# Side-chain changes in a minibinder designed against thiamine diphosphokinase

Target, a thiamine diphosphokinase from the FCB group of bacteria: MTPHIIIGDMDSIEPKYQFKGIKIHDNNTENSDLEKALDWVEINNIKDVIIVGATGLREDMTLANLYILFYYFEKIKIKLITDHYTITCHKGKKSFKSFPGENVSLFTIDVNTIVSTTALKYQLKKSPINPPQKGISNQSLGSAFSVESSGPILVFRGHS

Starting binder, 64 residues: MIRVSKGVDQFVFIRDSDDDDDDELDAAILDYYRAARRALRESGEFSGELPDGIRLIAVRRRRR

The two are predicted to dock like this:
Amino acid sequence: MTPHIIIGDMDSIEPKYQFKGIKIHDNNTENSDLEKALDWVEINNIKDVIIVGATGLREDMTLANLYILFYYFEKIKIKLITDHYTITCHKGKKSFKSFPGENVSLFTIDVNTIVSTTALKYQLKKSPINPPQKGISNQSLGSAFSVESSGPILVFRGHS
Amino acid sequence: MIRVSKGVDQFVFIRDSDDDDDDELDAAILDYYRAARRALRESGEFSGELPDGIRLIAVRRRRR
């Protein structure tokens, strides 16, 4: 079992905090603490992570944390879990295990991204997702659905 | 047993499971985070056990 880690902009170690894992001090102001953690994950050849706590406070930070998924998804398998959604980033063709009525929303960063879907209530067929309303509040029709995209997309899957 | 303090509000969990659809593990991680969030808000610290095979990266939020 590898030790636990704390990462962030830390001034000095307070004596009362007994963290027995690895402490990583990074005070670079040009990136976020989540980026620092994901960079550490990549450097250490870790391929699969779950992120929690990245949403629900300030909207500007939430948006930034979601955008970070677009920069890391090819390097690290990331599942970002909130109280309401599981969020992942994909490009190309991907199938998802599902159930009828699962809430599904799709977001792109590039207005030119073309998306096709199968087994969703509102089918996309080589369609851009602009305006954004086209991509949100979809529903899975069965035990699986698929998405094929020409560029990176976020897939939001609502919790039951 | 993990002890975290006030100022830590993001968690990155390292999985060693091969199964993408391990909903029970994902739910346990979310429940762990919810307990930690509540404890940090109310008392400033949290101690709790993680599921086997899970390693935590606690992320300290930078003040601006």

The site centred on two target strands, I5 to I7 and D48 to V52, which paired with binder strands 4 and 2, respectively. Beside them lay a target helix bearing D33, L34 and W40. The binder's helix covered target I50, V52 and I81, with target K79 and D83 at the margins.

All structures and binding effects described here were computed with a model, and none was measured.

## Trial 1

The first changes were R15->Q, D21->K and L30->I. Binder R15 had rested against target D48 and I50, D21 against target K97, and L30 against target I81. Our model estimated that the changes diminished binding, so the starting design was retained.

Q15 kept the backbone hydrogen bond to target D48 but lost the side-chain packing. K21 only grazed target K79 and R157, while I30 still met target I81. Lost packing and a positive charge near basic residues may both have contributed.

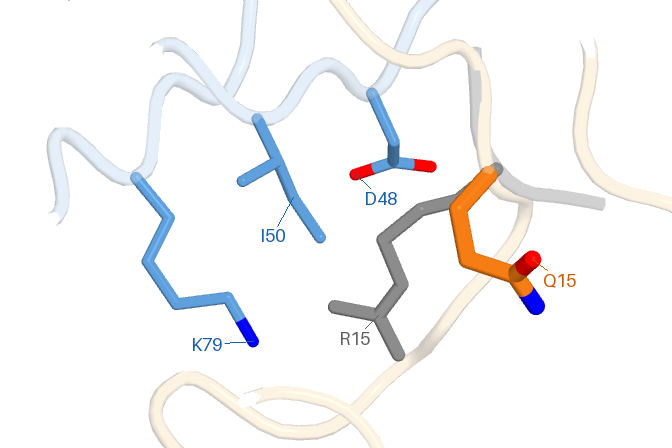
R15->Q beside target D48, I50 and K79, with the old side chain in gray, the new one in orange and target residues in blue. Each close-up shows one of several predicted models, with close polar atoms joined by dashes; the text follows the consensus of the predictions, so the two can differ.

## Trial 2

This trial combined I2->L and R62->A. Binder I2 had touched target H4, and R62 had touched target T29 and hydrogen-bonded with D33, close to the positive K36. In simulations of the complex, the variant was predicted to bind about as favorably as the starting design, which was kept.

L2 had no persistent partner, and A62 only brushed target D33. The lost contacts may have been minor, or offset by relief of the repulsion from target K36.

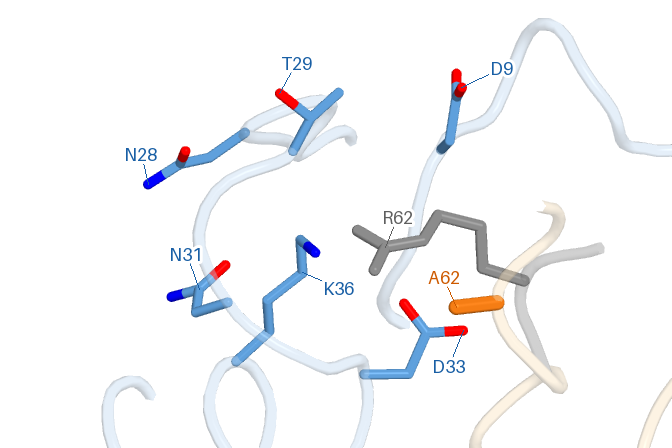
R62->A with target T29, D33 and K36.

## Trial 3

F13->Y and I14->L altered strand 2, where binder F13 had leaned on target V52 and I14 on target I46. According to the prediction, the variant bound worse than the starting design, and it was dropped.

Both new residues kept those partners, although binder R62 lost its hydrogen bond to target D33. The tyrosine hydroxyl may have suited the nonpolar surroundings poorly, but the contacts gave no clear explanation.

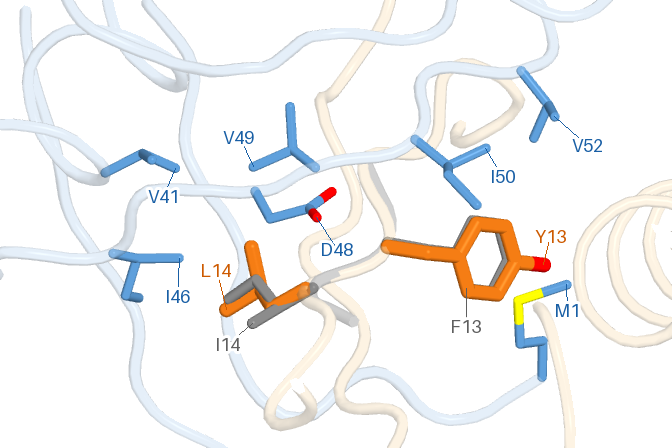
F13->Y and I14->L with target I46, I50 and V52.

## Trial 4

The changes were I2->V, F11->M and R15->K. Binder I2 had contacted target H4, F11 target V52, and R15 target D48 and I50. Predicted affinity improved greatly, and the variant became the best design so far.

Each replacement kept its predecessor's partners. K15 added a salt bridge to target D48, and binder V12 now reached target I51. Flexible methionine and slimmer lysine may have let the paired strands fit more closely, though no single change could be credited.

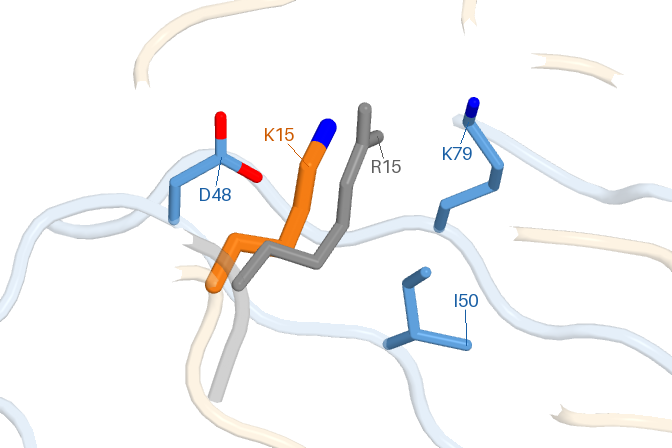
R15->K with target D48, I50 and K79.

## Trial 5

F13->H, R60->V and R61->L were made together. Binder F13 had covered target V52, R60 had hydrogen-bonded with target D9 and S12, and R61 had only skimmed target D9 and D33. Our model estimated that binding fell sharply, and the changes were discarded.

H13 shifted from target V52 to I50. V60 kept its backbone pairing with target I7 but could not make the arginine's side-chain hydrogen bonds, and L61 formed a backbone hydrogen bond to target D33. A more polar ring on a hydrophobic patch and a nonpolar residue at a polar loop were both plausible costs.

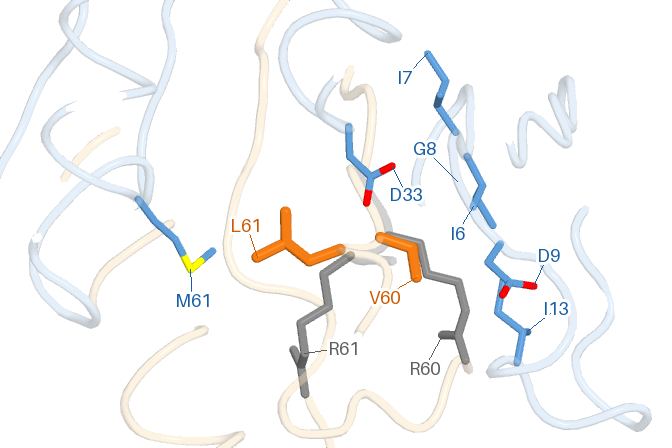
R60->V and R61->L with target I7, D9, I13 and D33.

## Trial 6

Q10->I accompanied two reversions, M11->F and K15->R. Binder Q10 had made only faint contacts, M11 had lain against target V52, and K15 had formed a salt bridge with target D48. In simulations, the variant was predicted to bind less favorably than the best design so far, and it was set aside.

I10 nestled against target L34 and A54, and F11 still met V52. R15 retained the salt bridge, so that bond alone probably did not explain the gain in trial 4. The arginine also approached target K77 in addition to K79, which may have increased repulsion.

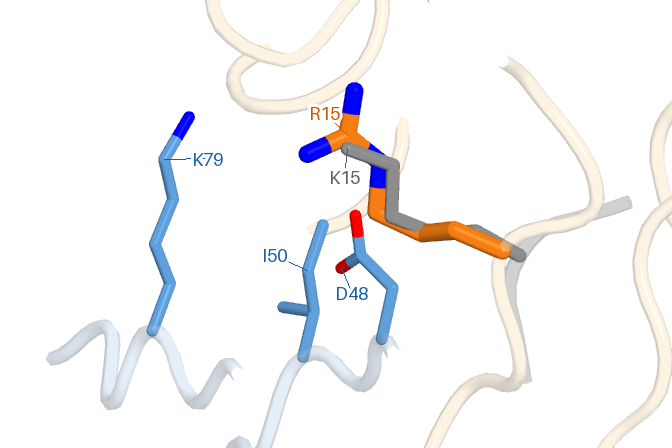
K15->R with target D48, I50 and K79.

## Trial 7

R55->S and R60->E replaced two arginines on strand 4. Binder R55 had stretched along target T2 to I5, and R60 had bonded with target D9 and S12. The variant was predicted to bind worse than the best design so far and was not kept.

S55 touched target T2 and hydrogen-bonded to the P3 backbone. E60 still bonded to the loop's backbone but placed a negative charge beside target D9, a likely penalty. Binder R62 also lost its hold on target T29 and D33.

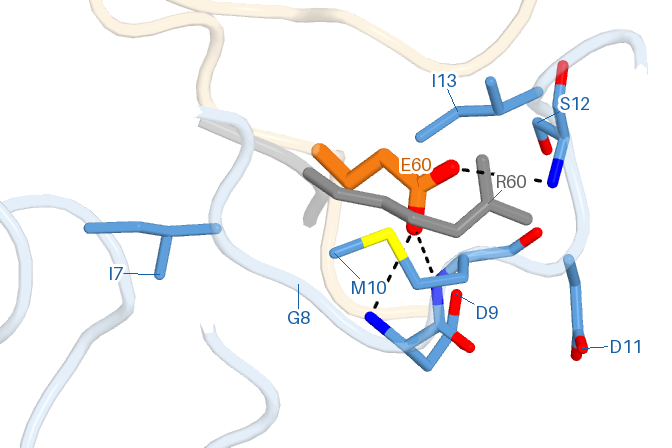
R60->E with target D9, M10, S12 and I13.

## Trial 8

The changes were L50->F and L56->V. Binder L50 had lain at the fringe of target H4, while L56 had made backbone hydrogen bonds with target H4 and I5. Modelled affinity worsened markedly, and neither change was carried forward.

F50 found no lasting partner. V56 preserved the strand pairing, but binder M11 lost its packing against target V52, and K15 lost its salt bridge to target D48. These distant effects suggested a shift in how the binder sat.

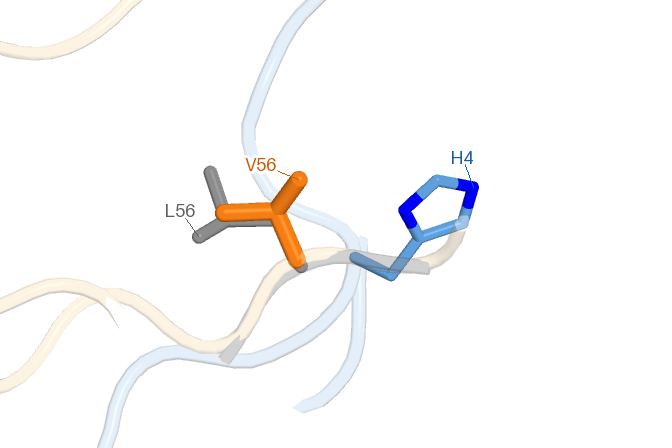
L56->V with target H4.

## Trial 9

This trial introduced D9->G and Y32->L. Binder D9 had lightly touched target V52, G53 and L57, and Y32 had no regular contact. Our model estimated that binding was essentially unchanged, so the trial 4 design stayed in place.

G9 merely grazed target G53, and L32 remained out of contact. Neither original side chain appeared to contribute much to the interface.

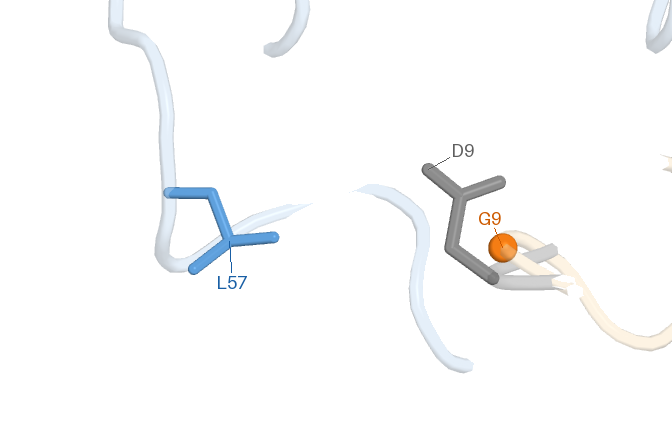
D9->G with target L57.

## Trial 10

V8->I, D20->N and L56->V were combined. Binder V8 had brushed target I6, D20 had formed a salt bridge with target K77, and L56 had bonded with target H4 and I5. In simulations, the variant was predicted to bind far less favorably than the best design so far, and it was discarded.

I8 made no stable contact, N20 exchanged the salt bridge for a hydrogen bond to target D48, and V56 bonded only with target I5. The lost charge pair may have mattered. L56->V had now appeared in two large predicted losses, hinting that the shorter, β-branched valine fitted poorly, although it was never tested alone.

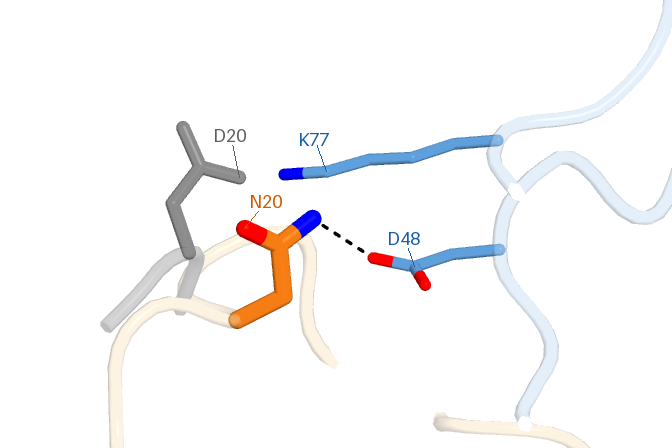
D20->N with target D48 and K77.

## Trial 11

The changes were V2->F, R3->K and R55->P. Binder V2 had touched target H4, R3 had skirted target K16 to F19, and R55 had lain along target T2 to I5. The prediction put binding below that of the best design so far, which was retained.

F2 additionally reached target F19, K3 stayed peripheral, and P55 touched only target T2. Proline restricts the backbone and lacks an amide hydrogen, so it may have distorted strand 4, where binder A58 lost contact with target I6.

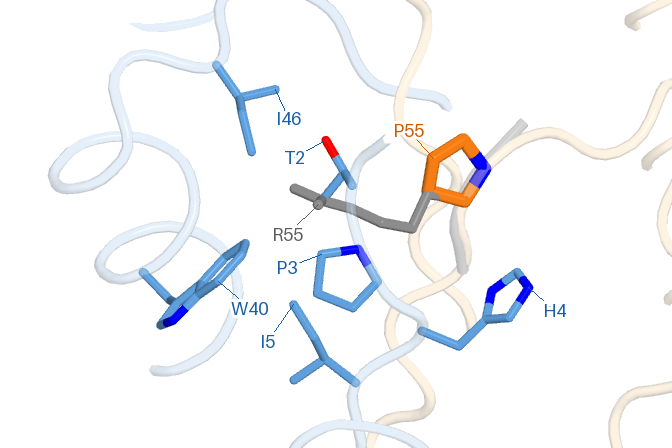
R55->P with target T2, P3, H4 and I5.

## Trial 12

L30->N was combined with R63->Y and R64->Y. Binder L30 had rested on target I81, R63 had scarcely reached target D9, and R64 had been near the positive target R58. Predicted affinity dropped steeply, and the variant was rejected.

N30 stayed against target I81, Y63 had no steady partner, and Y64 settled on target R58 and M61. Placing a polar amide against isoleucine was a likely cost, and binder R34 also lost its hydrogen bond to the target D83 backbone.

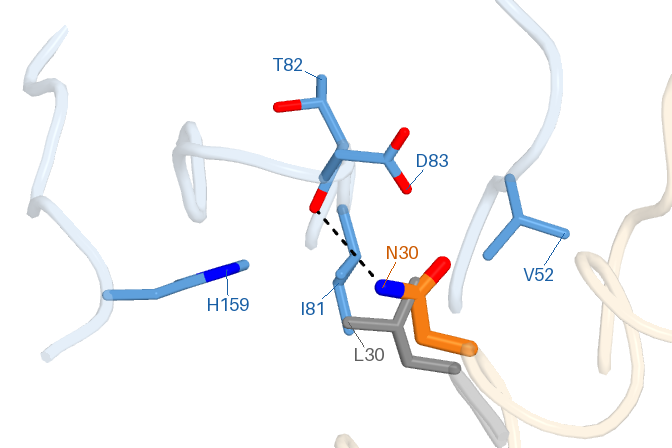
L30->N with target V52, I81 and D83.

## Trial 13

L30->E and R37->V altered the helix, where binder L30 had contacted target I81 and R37 had formed a salt bridge with target D83. Our model estimated that binding was greatly diminished, so both changes were dropped.

E30 remained against target I81, while V37 lost touch with the target. A carboxylate on a nonpolar surface and the missing salt bridge could each account for the loss.

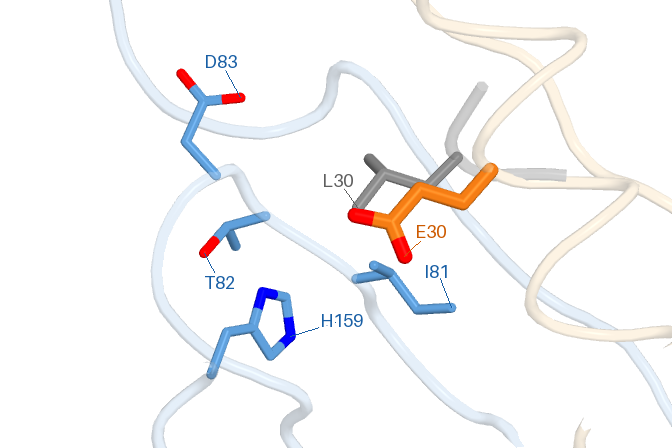
L30->E with target I81, T82 and D83.

## Trial 14

The changes were V4->I and L30->F. Binder V4 had made slight contact with target Y17, and L30 had lain on target I81. In the simulated complex, the variant was predicted to bind about as favorably as the best design so far and did not replace it.

I4 had no consistent contact, whereas F30 spread across target V52, I81, T82 and D83. Position 30 thus seemed to tolerate a larger hydrophobic group. Any benefit may have been offset elsewhere, since binder V12 parted from target I51 and K15 lost its salt bridge.

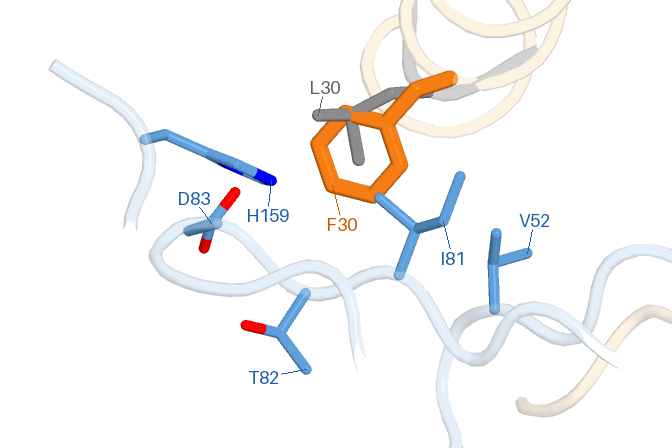
L30->F with target V52, I81, T82 and D83.

## Trial 15

S5->P and V59->I were made together. Binder S5 had touched target Y17, and V59 had touched target D33. According to the prediction, the variant bound better than the trial 4 design, and it became the best design so far.

P5 lay against target I6, and I59 extended to target L34 while keeping D33. Binder I57 now reached target A37, Q10 hydrogen-bonded to target N65, and R60 gained backbone pairing with target D9. Fuller packing against the target helix and a stiffer binder loop were both reasonable explanations.

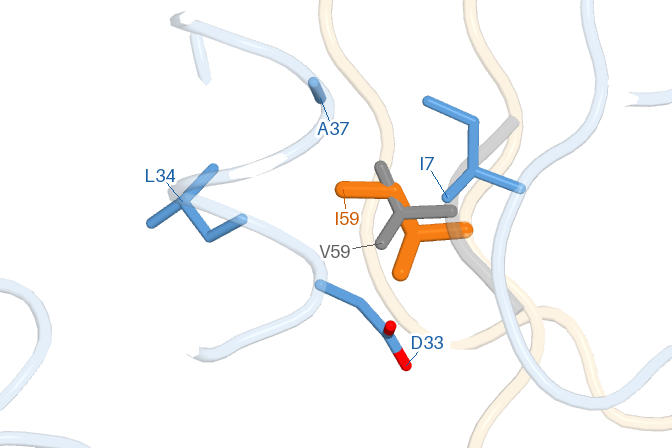
V59->I with target I7, D33, L34 and A37.

## Trial 16

This trial paired I29->V with R55->A. Binder I29 had contacted target I50, and R55 by now touched only target T2. Computed affinity was roughly maintained, and the trial 15 design was kept.

Both smaller residues retained their partners. The long arginine therefore appeared dispensable in this design, suggesting that the losses in trials 7 and 11 need not have come from its removal.

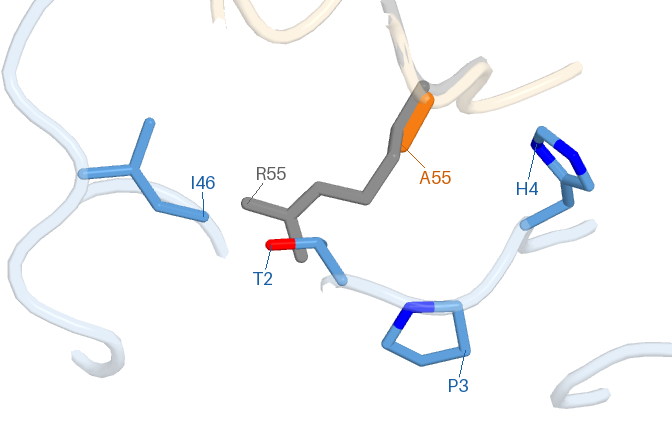
R55->A with target T2, P3 and H4.

## Trial 17

The changes were K6->R, I14->L and E49->R. Binder K6 had grazed target Y17, I14 had met target I46, and E49 had no persistent partner. Our model estimated little change in binding, so none was adopted.

Neither arginine engaged the target, and L14 kept its contact with target I46. This tolerance pointed to F13->Y as the likelier cause in trial 3, although the parent designs differed.

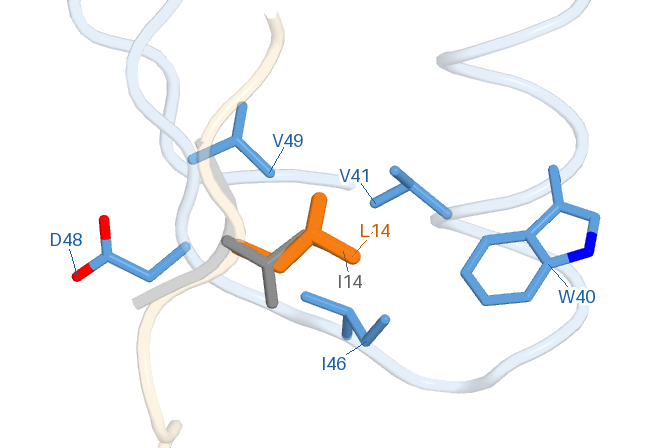
I14->L with target V41, I46 and V49.

## Trial 18

I14->L was paired with D18->S. Binder I14 had rested on target I46, while D18 had no sustained contact. In simulations, the variant was predicted to bind about as favorably as the best design so far, which remained unchanged.

L14 again met target I46, and S18 only brushed target D48. Either aliphatic isomer appeared adequate at position 14.

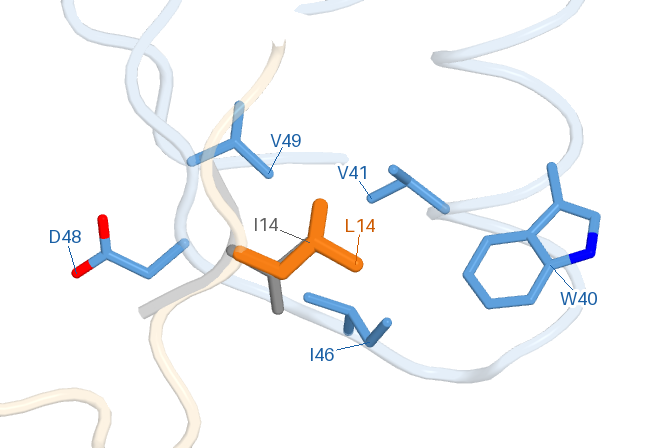
I14->L with target W40, I46 and D48.

## Final design

The best design overall came from trial 15: MVRVPKGVDQMVFIKDSDDDDDDELDAAILDYYRAARRALRESGEFSGELPDGIRLIAIRRRRR

It carried I2->V, F11->M and R15->K from trial 4, followed by S5->P and V59->I. It was predicted to bind far better than the starting design, and the model was confident in its interface.

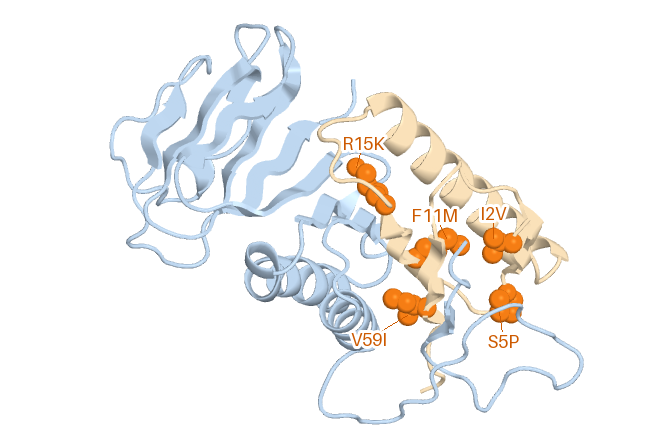
The final complex, with the target in pale blue, the binder in pale orange and the side chains that differ from the start as orange spheres.

## What the predictions favor

The predictions favored backbone pairing along both target strands, with binder residues 11 to 15 against target D48 to V52 and binder residues 56 to 60 against target H4 to D9. Hydrophobic side chains supported this pairing. Binder M11 and F13 covered target V52, isoleucine or leucine at 14 met target I46, and I57 and I59 faced the target helix. On the binder helix, leucine or phenylalanine at 30 suited target I81.

Complementary charges lined the edges. The favored design had lysine at 15 beside target D48, aspartates at 20 and 26 for target K77 and K79, arginines at 34 and 37 for target D83, and arginine at 60 for target D9 and S12.

The predictions argued against polar groups at binder positions 13 and 30, valine at 56, proline at 55, valine or glutamate at 60, and removing the charge at 20 or 37. Binder positions 6, 9, 18, 32 and 49 appeared tolerant. Because every trial combined changes, these preferences remain inferences.